Researcher: The target is the Bordetella transcription elongation factor GreAB: MSASHTERIFSELDRVRIERLAARFPTPDGLPHAVLEGFDEGDFLMPSDIPSDVVTVNSRLLVRDQDGAEREITICYPSEADAPKGFISVLSPVGGHLLGHRVGATVSWVDASGTPATLHIEALLFQPEASGELAL

The starting antibody Fv, numbered sequentially along each chain, is: VH: EVQLVQSGAEVKKPGESLKISCKGSGYNFISRSIGWVRQMPGKGLEWMGIIYLFASKIRYSPSFQGQVTISADKSITTAYLQWSSLKASDTAMYYCARVSIVLGLVSVDLWGQGTLVTVSS VL: DIVMTQTPLSSPVTLGQPASISCRSSQSLFNEYGSNALSWLQQRPGQPPRLLIYEATVRDSGVPDRFSGSGAGTDFTLKISRVEAEDVGVYYCMQLYQLPYTFGGGTKVEIK

Folding the sequences together gives this model.
Amino acid sequence: MSASHTERIFSELDRVRIERLAARFPTPDGLPHAVLEGFDEGDFLMPSDIPSDVVTVNSRLLVRDQDGAEREITICYPSEADAPKGFISVLSPVGGHLLGHRVGATVSWVDASGTPATLHIEALLFQPEASGELAL
Amino acid sequence: EVQLVQSGAEVKKPGESLKISCKGSGYNFISRSIGWVRQMPGKGLEWMGIIYLFASKIRYSPSFQGQVTISADKSITTAYLQWSSLKASDTAMYYCARVSIVLGLVSVDLWGQGTLVTVSS
Amino acid sequence: DIVMTQTPLSSPVTLGQPASISCRSSQSLFNEYGSNALSWLQQRPGQPPRLLIYEATVRDSGVPDRFSGSGAGTDFTLKISRVEAEDVGVYYCMQLYQLPYTFGGGTKVEIK
Repeated sequence: MSASHTERIFSELDRVRIERLAARFPTPDGLPHAVLEGFDEGDFLMPSDIPSDVVTVNSRLLVRDQDGAEREITICYPSEADAPKGFISVLSPVGGHLLGHRVGATVSWVDASGTPATLHIEALLFQPEASGELAL
Repeated sequence: EVQLVQSGAEVKKPGESLKISCKGSGYNFISRSIGWVRQMPGKGLEWMGIIYLFASKIRYSPSFQGQVTISADKSITTAYLQWSSLKASDTAMYYCARVSIVLGLVSVDLWGQGTLVTVSS
Repeated sequence: DIVMTQTPLSSPVTLGQPASISCRSSQSLFNEYGSNALSWLQQRPGQPPRLLIYEATVRDSGVPDRFSGSGAGTDFTLKISRVEAEDVGVYYCMQLYQLPYTFGGGTKVEIK
């Protein structure tokens, strides 16, 4: 039986697009993308059913890192990625660990240095599903 | 103040051992990595290796593997570079540098002042 | 190992005029985060290196806006819009895409 609480929620639209892109763009080390592993931890809903505080692709959010620094980022598809401008690919470790979490969640994983990385989701500044902007 | 402070200049003879230090302060020391960089007189920069302080993992550049030892003492927020037997060719300036990862973006954002090592008979 | 090639080796510049430094990598530095893992460092005479630009385009805190980085993939440029006397020194590009990290050979910026 699955776990008694589901902490991550994903858009079926995002799922389909992410799985297609992940097949084309393998990770540098050959391990599964973090986002694909995350799909095992949550439910898939149609875009109209997504709660307004869930991080989805093209959501813009305010995060706080382990040093207390706050930053605005947008989770995006790889073609739009521009990390210096805050556009973080959903196929990256950062994007993949944030997707499907809700405002107020604290997300942790192990970064490239072997150090635990932590991000707290302070706010969701824009969500396509809540605004009705589901275009690519 | 966020800084890396290195131990002072050294004058040594071939065959002697040496351990130089790099003390980090003003930040969470184990949440970052420390790299070592050599600059031979009048030459460019060379990456020697890195220590990942949380995991205590060390990665050497191939040309420095077996030539030096990188280590750290987390309790005093200090990284070390050491030689068991110095050669005249080890005469150089040695820098420590902090490697930071922020949202997956890697930078070498903090540098020590350098330690000049002179090895001569 | 990723080879980093800088040009020119020396860049004499009149005060107040622009300088441009090129860096080419032997393979793409574009990473899975959607960024290019390239930094520019400045080393003034007798001083340690100082970070100017990371991820090809981001100025480090406290770096004057006359410094700018551009480029992607294998081709990168550092520009100084108006060279000042304090900009004299050697500039290095550095790839942080994979270990071992590697540096370009350096470009000496000097007045006149």

Modeller: None of these binders has been made or assayed; all structures and outcomes are predictions.

Researcher: The first candidate is heavy I101L, in CDR-H3, where isoleucine grazes target Asp111 and Ser113. Would it strengthen the grip?

Modeller: No, the predicted grip is far weaker, so the start remains our baseline. No reliable bound arrangement emerges. Since isoleucine makes so little target contact, its branching near the backbone may matter for shaping the loop.

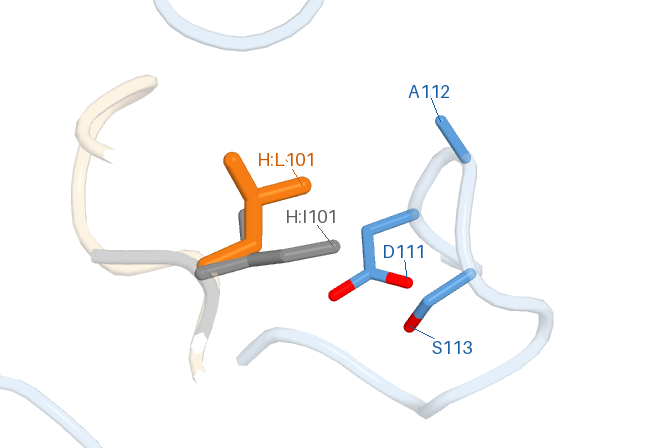
Heavy I101L is shown with the old side chain gray, the new one orange, and target Asp111, Ala112 and Ser113 blue. These views use one predicted model apiece and draw its polar contacts as dashes; some don't hold up in repeat predictions, and the text doesn't count them.

Researcher: Light Glu55, in CDR-L2, just reaches target Pro84. Does E55G improve complementarity?

Modeller: No, predicted binding is about the same, and the baseline keeps glutamate. Glycine also skims target Pro84, which gains contact with heavy Leu105 and loses it with light Ser35. The acidic side chain seems to contribute little here.

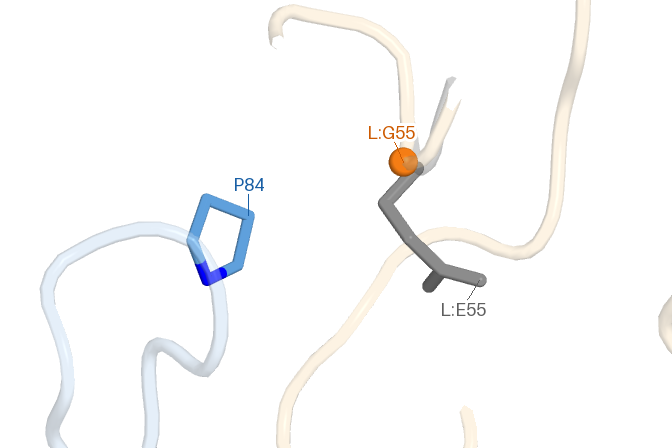
Light E55G is shown beside target Pro84.

Researcher: Light Ser35, in CDR-L1, rests against that same proline. How does S35Y alter recognition?

Modeller: Predicted recognition worsens sharply, so serine stays. The candidate cannot be placed on the target with confidence, leaving no contacts to interpret. Possibly the aromatic ring is too large for the space serine occupies.

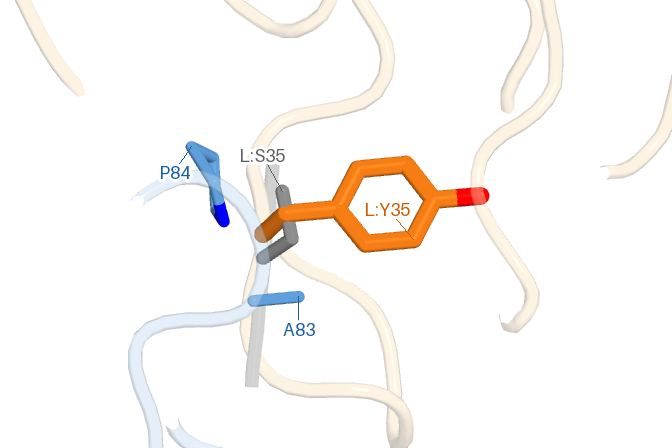
Light S35Y is shown with target Ala83 and Pro84.

Researcher: Heavy Gly104, in CDR-H3, only brushes target Val94. I need a binder at least as good as the baseline. Does G104E clear that bar?

Modeller: Yes, it is predicted to surpass it, and becomes the baseline. Glutamate lies against target Ser92 and Val94, hydrogen bonding to the serine and to the valine's backbone. Elsewhere, light Tyr33 gains contact with target Leu91, and target Pro84 again trades light Ser35 for heavy Leu105. The likely benefit is a side chain that fills empty space while accepting hydrogen bonds.

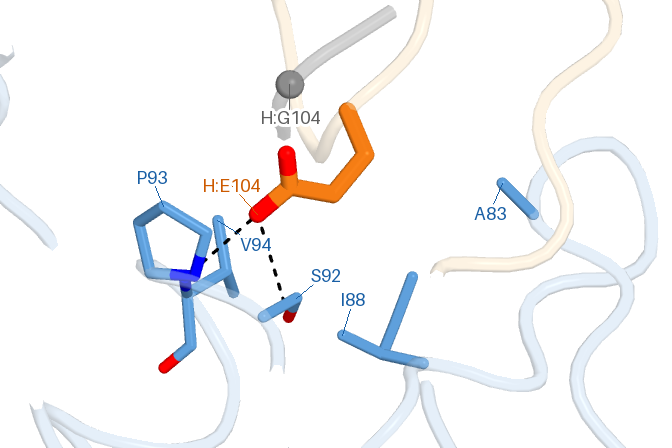
Heavy G104E is shown with target Ser92, Pro93 and Val94.

Researcher: Light Glu32, in CDR-L1, has only glancing contacts, including the target loop from Phe25 to Pro28. Briefly: E32Q and binding?

Modeller: It improves predicted binding and is carried forward. Glutamine hydrogen bonds to the backbone of target Pro26. Its amide can donate a hydrogen bond to a carbonyl, which charged glutamate cannot, and that probably explains the gain at nearly the same size.

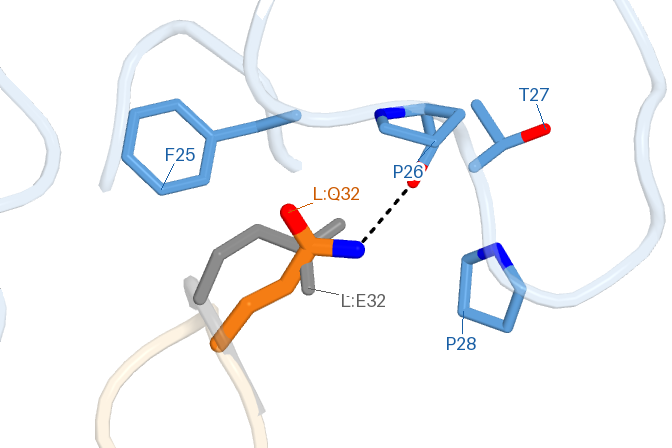
Light E32Q is shown with target Phe25, Pro26, Thr27 and Pro28.

Researcher: Light Ala37, also in CDR-L1, makes no consistent contact with the target. Would A37R tighten the grip?

Modeller: Yes, modelled binding strengthens, and the swap joins the baseline. Arginine has no lasting target contact either, although light Gln32 now meets target Pro28. The contacts do not really explain this gain; an indirect effect on the loop's position is possible.

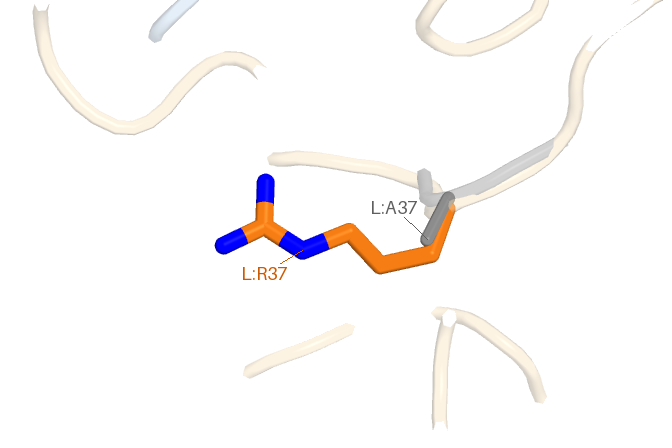
Light A37R is shown with no target residue near enough to draw.

Researcher: Heavy Ser31, in CDR-H1, hydrogen bonds to target Gln66. Does S31Q make the surfaces more complementary?

Modeller: No, computed binding is essentially unchanged, so serine stays. Glutamine keeps the bond and leans against target Gln66 and Pro116. However, heavy Lys57 loses its hydrogen bond to the target's Ser113 backbone, and heavy Leu103 loses target Ile73. The gains and losses may cancel.

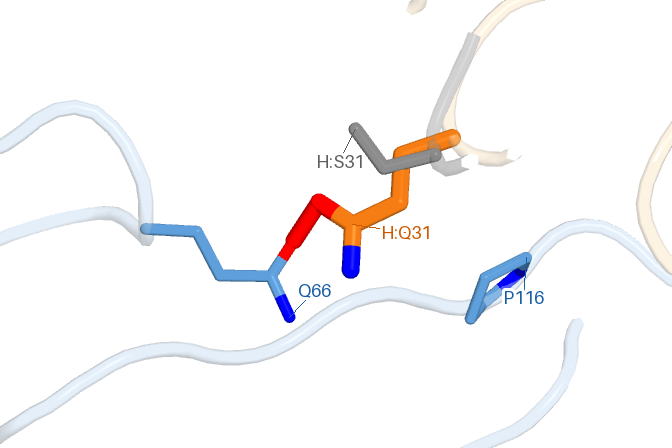
Heavy S31Q is shown with target Gln66 and Pro116.

Researcher: Heavy Leu103, in CDR-H3, nestles against Val63, Arg71, Ile73 and Leu119 on the target's strands. What does L103P do to recognition?

Modeller: Recognition is predicted to be far worse, and the baseline keeps leucine. Proline contacts target Val94 and Leu119 and hydrogen bonds through its backbone to target Arg71, while heavy Glu104 reaches target Ile88. But the packing against target Val63, Arg71 and Ile73 disappears. Proline probably cannot cover this largely hydrophobic patch, and its ring may distort the loop.

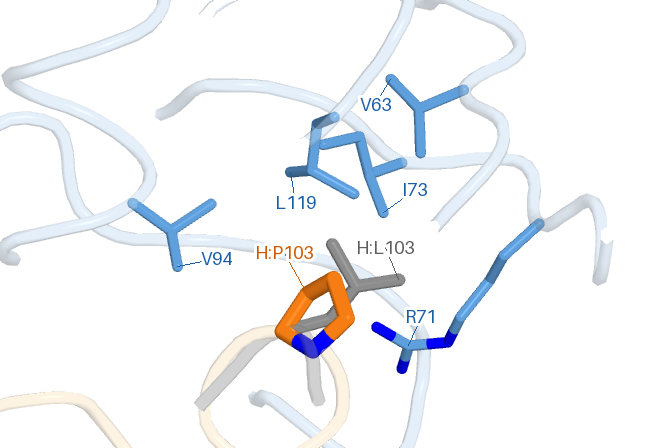
Heavy L103P is shown with target Val63, Arg71, Ile73, Val94 and Leu119.

Researcher: Light Gly34, in CDR-L1, shares a backbone-to-backbone hydrogen bond with target Ala83. Is G34M at least as good as the baseline?

Modeller: No, it falls short in the predictions and is set aside. Methionine contacts target Ala81, but the backbone bond is lost, as is heavy Lys57's packing against target Ser113. Adding a side chain may prevent the two backbones from approaching closely.

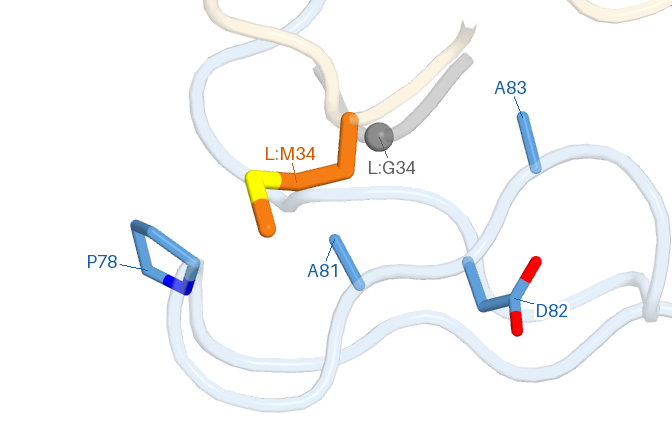
Light G34M is shown with target Ala81, Asp82 and Ala83.

Researcher: Take that same light glycine, with its bond to target Ala83. In short, what does G34D do to binding?

Modeller: It impairs predicted binding, so glycine stays. Aspartate merely grazes target Ala83 and Pro84, and the bond is again missing. A hydrophobic and a charged replacement both lose it, which suggests that glycine's small size or backbone freedom is what counts.

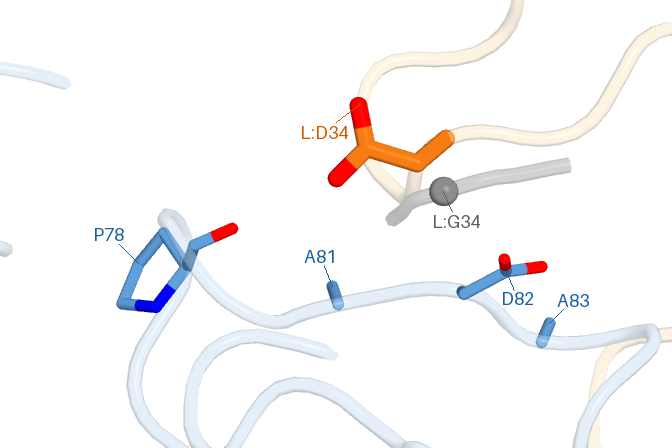
Light G34D is shown with target Ala81, Asp82 and Ala83.

Researcher: Heavy Lys57, in CDR-H2, lies against target Ser113 and hydrogen bonds to the target backbone there and at Ala112. Would K57H strengthen the hold?

Modeller: No, expected binding stays roughly where it is, and lysine is retained. Histidine keeps only the bond to target Ser113, and light Gln32 loses contact with target Pro28. Either side chain can donate a hydrogen bond, which may be enough here.

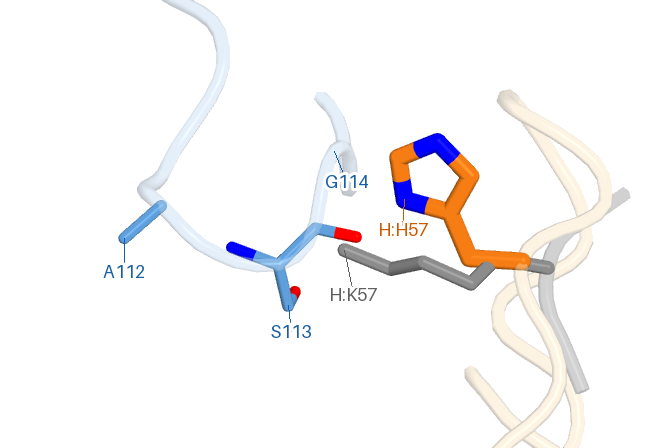
Heavy K57H is shown with target Ala112, Ser113 and Gly114.

Researcher: Heavy Phe54, also in CDR-H2, sits against target Pro116. Does F54P improve the fit?

Modeller: No, modelled binding worsens, so phenylalanine stays. Proline still meets target Pro116, and heavy Leu53 gains a backbone hydrogen bond to target Thr115. Yet heavy Ala55 loses target Gly114, heavy Lys57 loses its bond to target Ser113, and heavy Leu103 loses target Ile73. Proline's constrained backbone may shift the loop and unsettle other contacts.

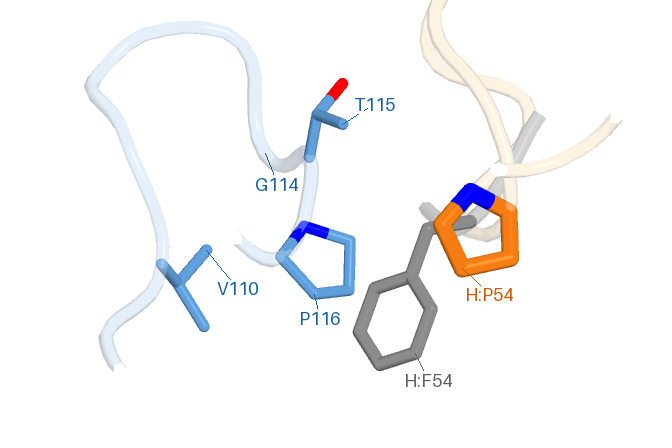
Heavy F54P is shown with target Gly114, Thr115 and Pro116.

Researcher: In the current baseline, heavy Glu104 contacts target Ser92 and Val94 and hydrogen bonds to the valine's backbone. How does E104Y change recognition?

Modeller: Predicted recognition worsens, and glutamate remains. Tyrosine only skims target Pro93 and Val94, without the hydrogen bond. Since glycine also does worse than glutamate, this position appears to reward a well-placed acceptor more than bulk alone.

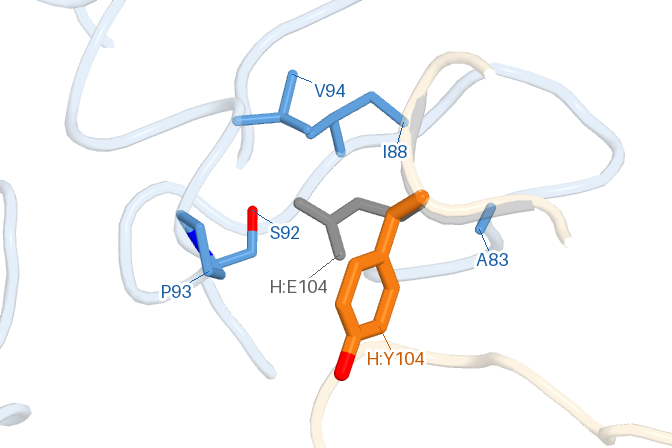
Heavy E104Y is shown with target Ser92, Pro93 and Val94.

Researcher: Heavy Leu105, in CDR-H3, presses against target Ala83 and Pro84, both in a helix. Does L105M at least match the baseline?

Modeller: Yes, it is predicted to exceed it, and is kept. Methionine contacts the same pair. Light Glu55 now settles against target Pro84, while heavy Leu103 loses target Val63 and light Gln32 loses target Pro28. These contacts leave the gain unexplained, though a flexible, unbranched side chain may follow the surface better.

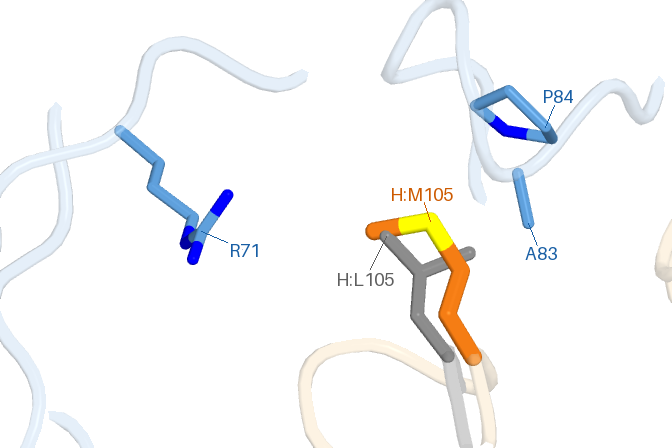
Heavy L105M is shown with target Arg71, Ala83 and Pro84.

Researcher: Which candidate is best overall?

Modeller: The one combining heavy G104E and L105M with light E32Q and A37R. It is predicted to bind far better than the start, with a confidently modelled interface. Its sequence is: VH: EVQLVQSGAEVKKPGESLKISCKGSGYNFISRSIGWVRQMPGKGLEWMGIIYLFASKIRYSPSFQGQVTISADKSITTAYLQWSSLKASDTAMYYCARVSIVLEMVSVDLWGQGTLVTVSS VL: DIVMTQTPLSSPVTLGQPASISCRSSQSLFNQYGSNRLSWLQQRPGQPPRLLIYEATVRDSGVPDRFSGSGAGTDFTLKISRVEAEDVGVYYCMQLYQLPYTFGGGTKVEIK

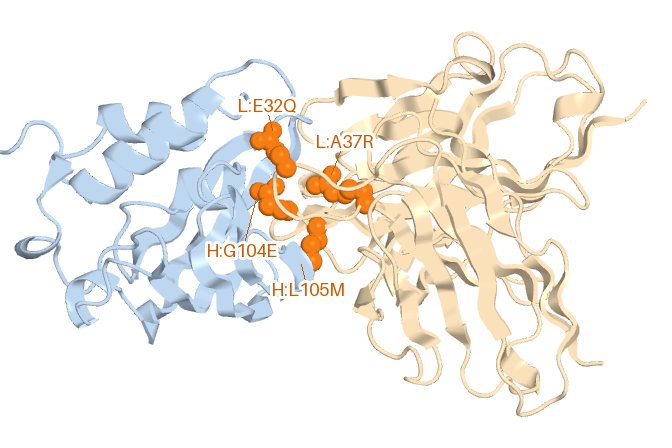
The final complex is shown with the target pale blue, the binder pale orange, and side chains that differ from the start as orange spheres.

Researcher: What does this target want from a binder?

Modeller: The predictions favor a hydrogen bond acceptor between two hydrophobic residues in CDR-H3: heavy Leu103 against target Arg71 and Leu119, heavy Glu104 at target Ser92 and Val94, and heavy Met105 over target Ala83 and Pro84. On the light chain, they favor a neutral donor, Gln32, for the target's Pro26 backbone, Gly34 for its Ala83 backbone, and Arg37 for reasons that remain unclear.

Around these, heavy Phe54 covers target Pro116. Heavy Arg32 forms a salt bridge with target Asp67, and light Tyr33 lies along target Leu91 to Pro93, though no swap probes those two. Heavy positions 31 and 57 and light position 55 tolerate the alternatives tried.

The predictions argue against proline at heavy 54 or 103, tyrosine at heavy 104 or light 35, and methionine or aspartate at light 34. They also favor keeping heavy Ile101, where even leucine is costly although the isoleucine hardly meets the target.